# Side-chain changes in an antibody Fv against high-potential iron-sulfur protein

The target was high-potential iron-sulfur protein from Chromatiaceae.

Target sequence: VPANAVTESDPAAVALKYHRDAASSERVAAARPGLPPEEQHCENCQFMNPDSAAADWKGCQLFPGKLINLSGWCASWTLRAG

Starting Fv, numbered sequentially along each chain: VH: EVQLVQSGAEVKKPGASVKVSCKASGYTFTDYLMYWVRQAPGQGLEWIGEILPREELKNFNEKFKSRATLTVDTSTSTAYLELSSLRSEDTAVYYCARDYESGYWGQGTLVTVSS VL: DIQMTQSPSSLSASVGDRVTITCKASQNVWSDLAWFQQKPGKAPKGLIRSASKLQSGVPSRFSGSGSGTDFTLTISSLQPEDFATYYCQQYWSLPYTFGQGTKVEIK

The two are predicted to dock like this:
């Protein structure tokens, strides 16, 4: 886990319900469109910055200066366009 | 097509406030963050702050944090920047822009602050 | 704050020239860097996102490279419509900051 990874207790992470391993009930409740809830991850989110770091840890427009895990999810998940 | 259409030019006195609007069309307004940048005449670009419309989460450049207010009206797909306690150095063109990955900008709003 | 320093501040070039503009960040910004083109009296236009990803509709003569702190915008064969001011912007860490700009002028 990188030192600058989002801490799930950070106010922004709590507000957006960000988790590295989010419960499926949270994904269903958020009802974000575009993919089935179980397929929604930071990896396919439009706010993820795909080249900002290495491996499974990337930047995110919603968490400036921090890294999110590509297998993670938050309630603002938005299907990445093309 | 994605469009960001801003309100018209403003002339203000020092100490006043200005509110600039940015009406979005051609996309789902709540799916993208909106940020604001200004450019003084003959100068470079300065980031003011950003807002996530659905959650109304905001981040500001500390330089502006005490004077800038960012709001949205999701029913009209419109973002607003309000800047208070204006000074002559606030004279600039103010731009809205949609997220950092898409490169769409409004046409700009000139705000002139003069005594 | 992360400072973004562009080089050169201005340059004169002829149609057909290869133009290279650099942008140096005072701290690691990974690949969270954009390039913009701005013509007088107009809003900036996005050219490059994620340091190297060309925006839709931008001609392939534009390219971006680099990561970390050192970034380059290249115009492989300058065209008349490319005379403009170019800015880089980091969007890794708050406040997001722009380079001071590079003005590309006709020679």
């Amino acid at each position: 886990v990188p030192a600058n990874a989002v801490t799930e207790s950070d106010p922004a992470a709590v507000a957006l319900k960000y988790h590295r391993d989010a419960a499926s009930s949270e994904r269903v409740a958020a009802a974000r469109p575009g993919l089935p809830p179980e397929e929604q991850h930071c990896e396919n989110c439009q706010f993820m910055n795909p080249d900002s770091a290495a491996a499974d840890w990337k930047g995110c427009q919603l968490f400036p200066g921090k890294l999110i895990n590509l297998s993670g999810w938050c309630a603002s998940w938005t299907l990445r366009a093309g | 097509e994605v469009q960001l259409v801003q309100s018209g030019a403003e002339v203000k006195k020092p100490g006043a406030s200005v509110k600039v609007s940015c009406k979005a069309s051609g996309y789902t307004f709540t799916d993208y963050l909106m940020y604001w940048v200004r450019q003084a005449p003959g100068q470079g670009l300065e980031w003011i702050g950003e807002i996530l419309p659905r959650e109304e989460l905001k981040n500001f450049n500390e330089k502006f944090k005490s004077r800038a207010t960012l709001t949205v009206d999701t029913s009209t797909s419109t973002a607003y920047l309000e800047l208070s306690s204006l000074r002559s150095e606030d004279t600039a063109v103010y731009y809205c822009a949609r997220d950092y990955e898409s490169g769409y900008w409004g046409q700009g709003t000139l705000v002139t602050v003069s005594s | 704050d992360i400072q973004m320093t562009q080089s050169p501040s201005s340059l004169s070039a002829s149609v057909g020239d290869r133009v290279t503009i650099t942008c140096k960040a005072s701290q690691n910004v990974w690949s969270d860097l954009a390039w913009f083109q701005q013509k007088p009296g107009k809003a900036p236009k996005g050219l490059i996102r994620s340091a190297s990803k060309l925006q839709s509709g931008v001609p392939s003569r534009f390219s971006g490279s680099g990561s970390g702190t050192d970034f380059t915008l290249t115009i492989s064969s300058l065209q008349p419509e490319d005379f403009a001011t170019y800015y880089c912007q980091q969007y890794w860490s708050l406040p997001y900051t722009f380079g001071q700009g590079t003005k590309v002028e006709i020679k």

All structures and effects on binding described here were computational predictions, not measurements.

## Heavy CDR-H2 and CDR-H3

In round 1, heavy E55F left predicted binding about the same. The CDR-H2 glutamate had hydrogen-bonded to target S76, whereas phenylalanine lay against target L16, A75 and S76. The new nonpolar contact may have offset the lost bond, and the starting design remained the baseline.

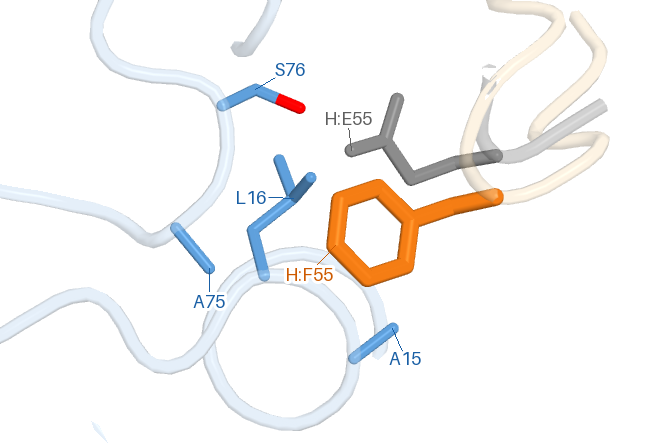
Heavy E55F beside target L16, A75 and S76, with the old side chain gray, the new one orange and target residues blue. Each close-up shows one of several predicted models, with close polar atoms joined by dashes; the discussion ignores those that don't recur across predictions.

Round 2 introduced heavy E101K, and computed binding went up. In CDR-H3, glutamate had only grazed target N49 and Q61. Lysine rested against Q61 and hydrogen-bonded to N49 and the backbone of target Q46 and M48. Backbone carbonyls accept hydrogen bonds, which probably explained the preference for a donor. The change entered the baseline.

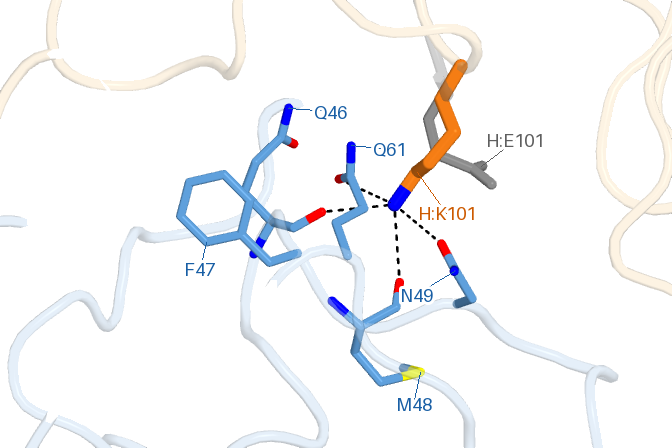
Heavy E101K with target Q46, M48, N49 and Q61.

## Light CDR-L3 and the heavy-chain contacts

With light L94Y in round 3, predicted affinity was lower. Both side chains met target P64 from CDR-L3, so the larger ring gained no partner, while heavy E55 loosened against target S76. These small differences did not clearly explain the decline.

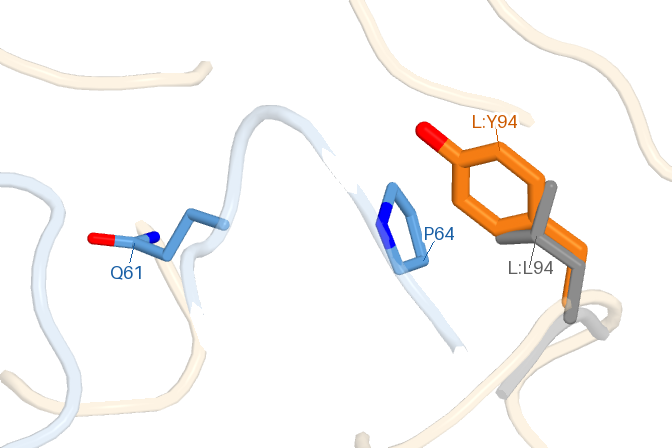
Light L94Y near target Q61 and P64.

Round 4 combined heavy R54Q + light W92Y, and predicted binding was much weaker. Glutamine replaced a like-charge approach to target R32 with a hydrogen bond. Tyrosine kept the backbone bond to target G65 and added bonds to G65 and target N4, but lost tryptophan's contact with target K66 and L67. The new bonds apparently did not compensate, although neither change could be blamed alone.

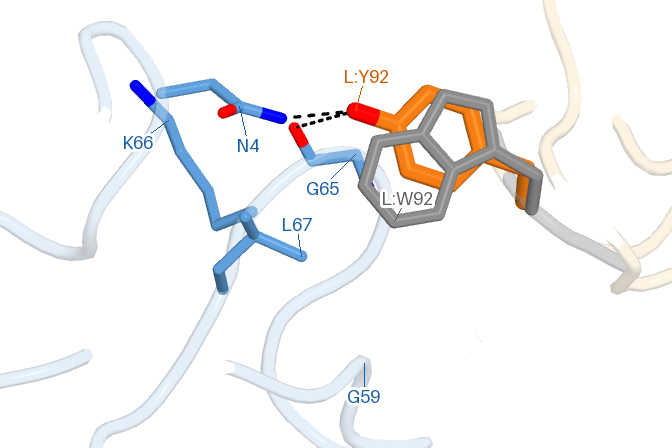
Light W92Y among target N4, G65, K66 and L67.

Computed binding fell sharply with light Y96E in round 5. Tyrosine had lain against target P64, while glutamate made no lasting contact, and heavy K101 lost its bond to the target Q46 backbone. An aromatic face suits a proline ring, and a carboxylate was probably a poor substitute.

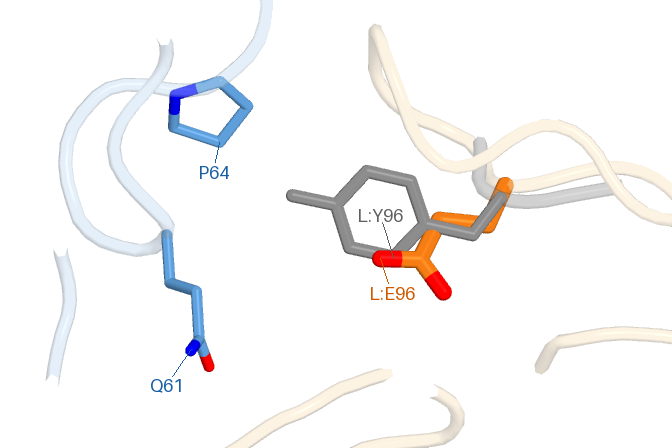
Light Y96E near target Q61 and P64.

Light W92L, in round 6, was expected to give a far weaker binder. The backbone bond to target G65 survived, but leucine did not cover target G65, K66 and L67 as tryptophan had. This single change suggested that the broad indole ring itself mattered.

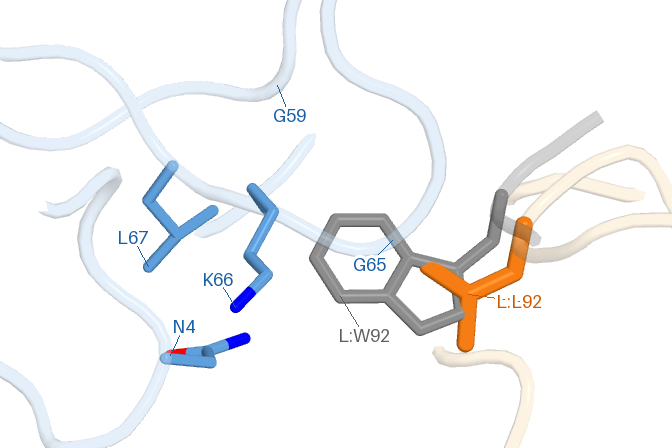
Light W92L beside target G65, K66 and L67.

Round 7 paired heavy Y32T + light S93D, with no appreciable shift in predicted affinity. In CDR-H1, threonine largely withdrew from target Q46, whose new hydrogen-bond partner was the heavy D31 backbone. Aspartate settled against target G65, which serine had only brushed. Gains and losses may have cancelled, and the baseline stood.

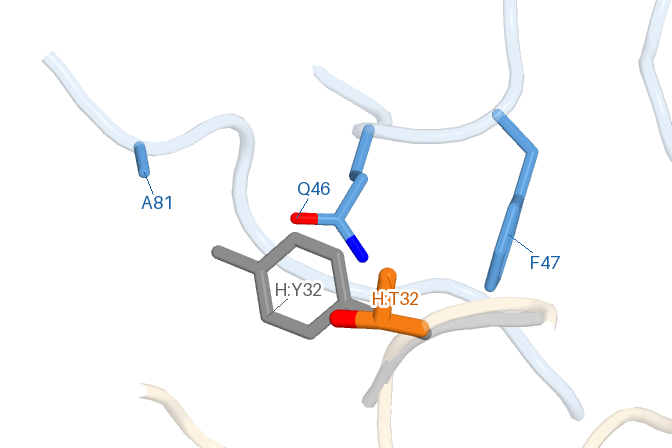
Heavy Y32T near target Q46 and F47.

## The heavy-chain loops from target L16 to N49

Round 8 returned to heavy E55F, now alongside heavy K101, and predicted binding was stronger. Phenylalanine again traded the bond to target S76 for contact with target L16, A75 and S76. This time heavy L33 also reached target F47, heavy L57 reached target A12, and heavy D99 bonded to target Q46. The ring's value thus seemed to depend on the surrounding interface. It joined the baseline.

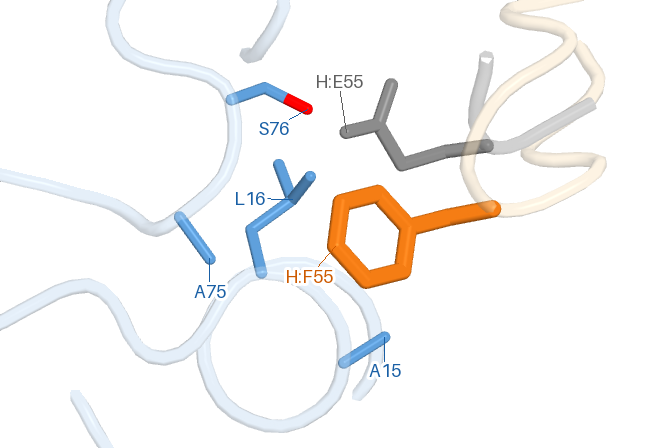
Heavy E55F against target A15, L16, A75 and S76.

In round 9, heavy L52F + light Y91S lowered predicted affinity greatly. In CDR-H2, phenylalanine added target F47 and S76 to leucine's contact with target L62. Serine lost the backbone hydrogen bond that light Y91 had made to target Q61, and light Y96 lost its own bond to Q61. Crowding, the loosened hold on Q61, or both could have been responsible.

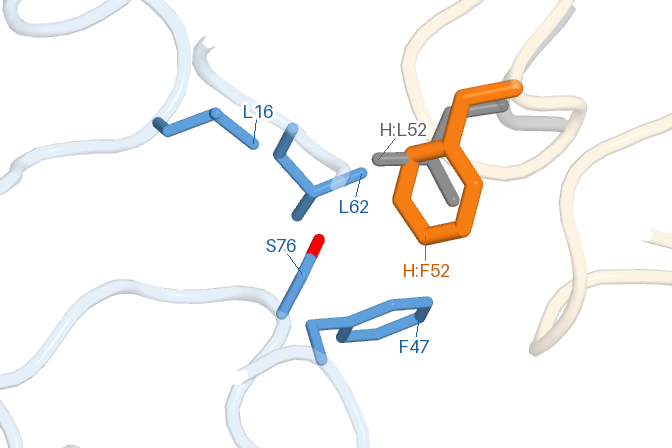
Heavy L52F among target F47, L62 and S76.

Computed binding went down with heavy K101R in round 10. Arginine kept the bonds to the target Q46 and M48 backbone and, like lysine, sat near the positive target R80, but it lost the bond to target N49. Lysine's compact ammonium group probably fitted these acceptors better than a flat guanidinium.

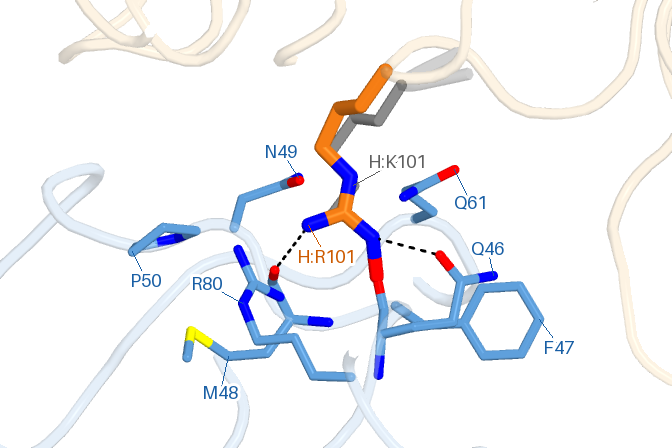
Heavy K101R with target Q46, M48, N49 and R80.

Round 11 made the single change heavy L52I, and predicted binding was far weaker. Isoleucine still touched target L62, but heavy L33 no longer did, and light Y91 lost its bond to target Q61. Branching nearer the backbone may have disturbed a closely fitted patch.

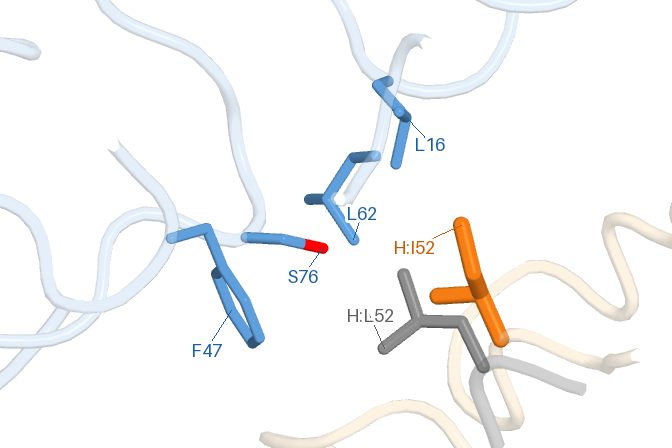
Heavy L52I beside target F47 and L62.

Heavy Y32D + heavy D99G, in round 12, was expected to make a stronger binder. Aspartate only skimmed target Q46 and F47, where tyrosine had leaned on Q46, and glycine gave up the CDR-H3 hydrogen bond to Q46. The heavy D31 backbone bonded to Q46 instead. That bond had also appeared in round 7 without benefit, so the contacts did not fully explain the gain. Both changes entered the baseline, their shares unresolved.

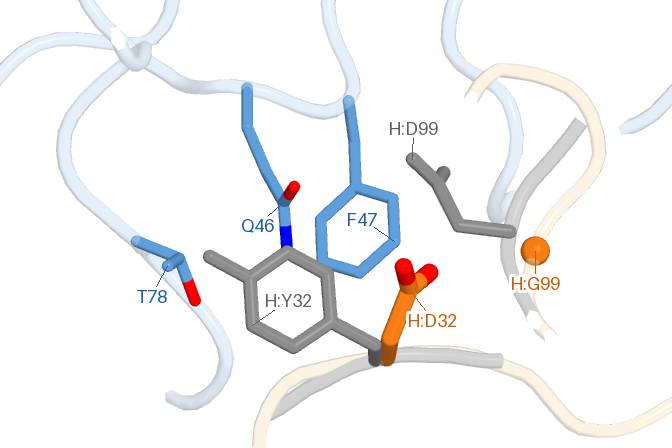
Heavy Y32D + heavy D99G near target Q46, F47 and T78.

## The surface around target F47, Q61 and P64

Predicted affinity dropped steeply in round 13, with heavy L33Y + heavy E50P. Tyrosine kept leucine's contacts with target Q61 and L62 but lost target F47, and proline lost glutamate's faint contact with target P64. Light Y91 and Y96 both stopped bonding to Q61. Either the added bulk or proline's backbone constraint might have shifted the fit.

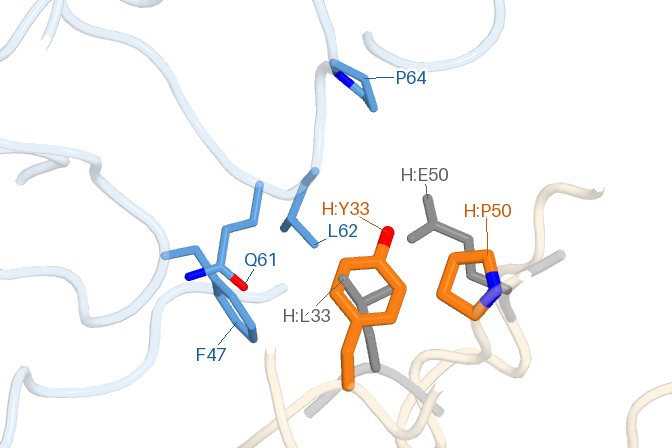
Heavy L33Y + heavy E50P with target F47, Q61, L62 and P64.

Round 14 tested heavy L52V + heavy R54M, and computed binding went down a long way. Valine still met target L62, though heavy L33 lost it, as with isoleucine. Methionine lay against target R32 instead of S76, removing the like-charge pairing, but heavy D31 lost its salt bridge to R32 and its bond to target Q46. The two changes could not be separated.

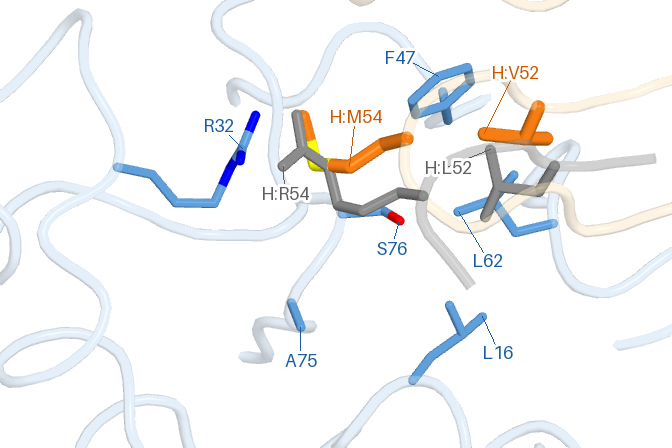
Heavy L52V + heavy R54M with target R32, L62 and S76.

After heavy D32N in round 15, predicted binding was much weaker. Both residues had only marginal contact with target Q46, yet heavy D31 left target T78, and light Y91 and Y96 lost their bonds to target Q61. The negative charge may have acted indirectly, since its own contacts explained little.

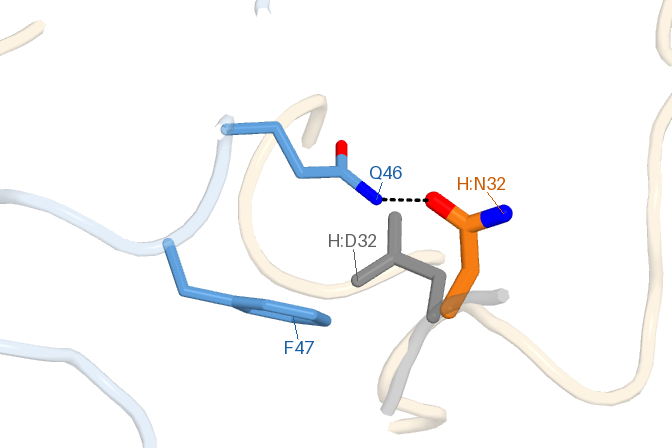
Heavy D32N near target Q46 and F47.

Light Y91E, in round 16, gave a far lower predicted affinity. Tyrosine had rested on target Q61 and bonded to it through the backbone, while glutamate did neither. Heavy K101 also lost its bonds to the target Q46 and M48 backbone. As with serine in round 9, removing the ring seemed to unsettle neighboring contacts.

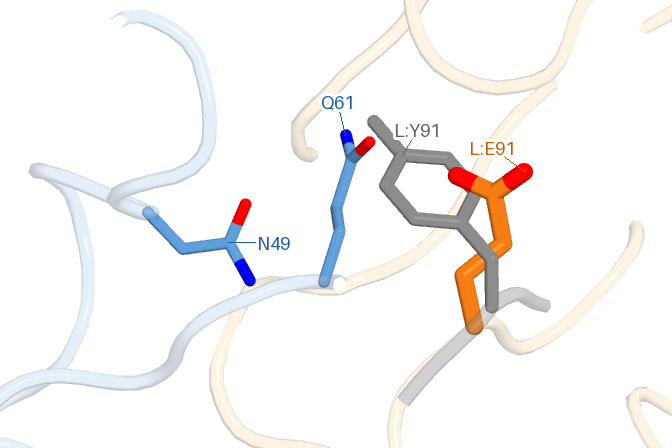
Light Y91E near target N49 and Q61.

In round 17, heavy N59P was expected to produce a weaker binder. The CDR-H2 asparagine had scarcely reached target P64, and proline had no stable contact. Heavy L33, heavy Y100 and light Y91 all lost interactions with target Q61, suggesting that proline altered how the loops were presented.

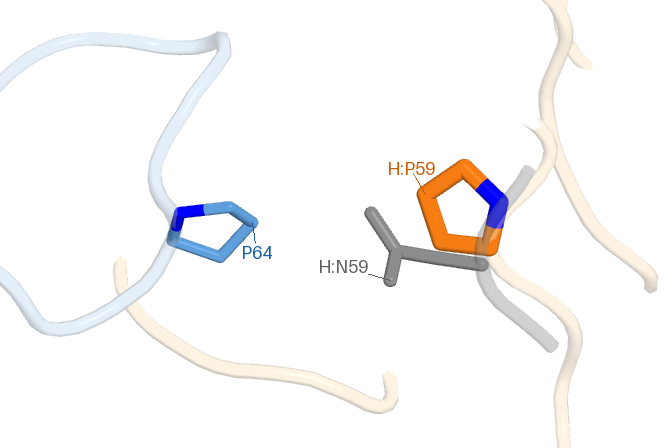
Heavy N59P near target P64.

Computed binding went down in round 18 with light Y96S. Serine kept neither tyrosine's hydrogen bond to target Q61 nor its contact with target P64, and heavy L33 and Y100 also parted from Q61. Together with round 5, this pointed to a need for the ring's size and reach.

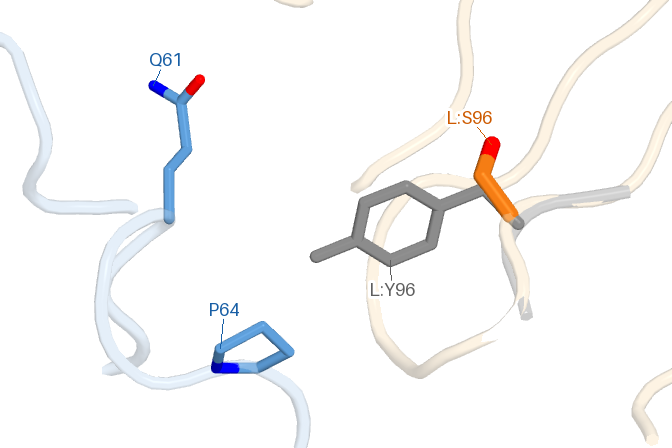
Light Y96S near target Q61 and P64.

## The assembled interface

The best design was the baseline set in round 12, carrying heavy Y32D + E55F + D99G + E101K and an unchanged light chain. Its predicted binding was far stronger than that of the start, and its interface was modelled with confidence.

Final sequence: VH: EVQLVQSGAEVKKPGASVKVSCKASGYTFTDDLMYWVRQAPGQGLEWIGEILPRFELKNFNEKFKSRATLTVDTSTSTAYLELSSLRSEDTAVYYCARGYKSGYWGQGTLVTVSS VL: DIQMTQSPSSLSASVGDRVTITCKASQNVWSDLAWFQQKPGKAPKGLIRSASKLQSGVPSRFSGSGSGTDFTLTISSLQPEDFATYYCQQYWSLPYTFGQGTKVEIK

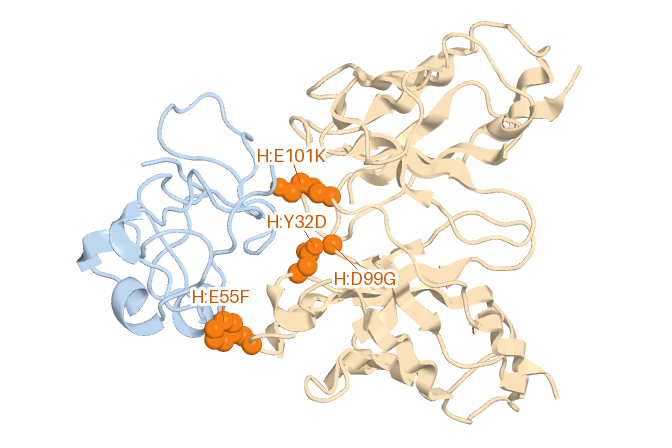
The final complex, with the target pale blue, the binder pale orange and side chains that differ from the start as orange spheres.

The predictions favored a binder that closely surrounded target Q61, using heavy L33 and Y100 and light Y91 and Y96. Light Y96 and L94 covered target P64, and the broad ring of light W92 covered target G65 and L67. On the heavy chain, they favored lysine at 101 as a donor to target N49 and the Q46 and M48 backbone, leucine at 52 against target L62, and, with that lysine present, phenylalanine at 55 against target L16, A75 and S76. Aspartate at heavy 32, paired with glycine at 99, was preferred despite little direct contact, while heavy D31 engaged target R32, Q46 and T78.

The predictions disfavored replacing the light-chain rings at 91, 92 and 96 with smaller or acidic side chains, branching near the backbone at heavy 52, neutralizing heavy D32 and placing proline at heavy 59. Larger side chains at light 94 and heavy 101 also fared worse. Even conservative changes lowered predicted binding, often as neighboring residues lost their hold on target Q61.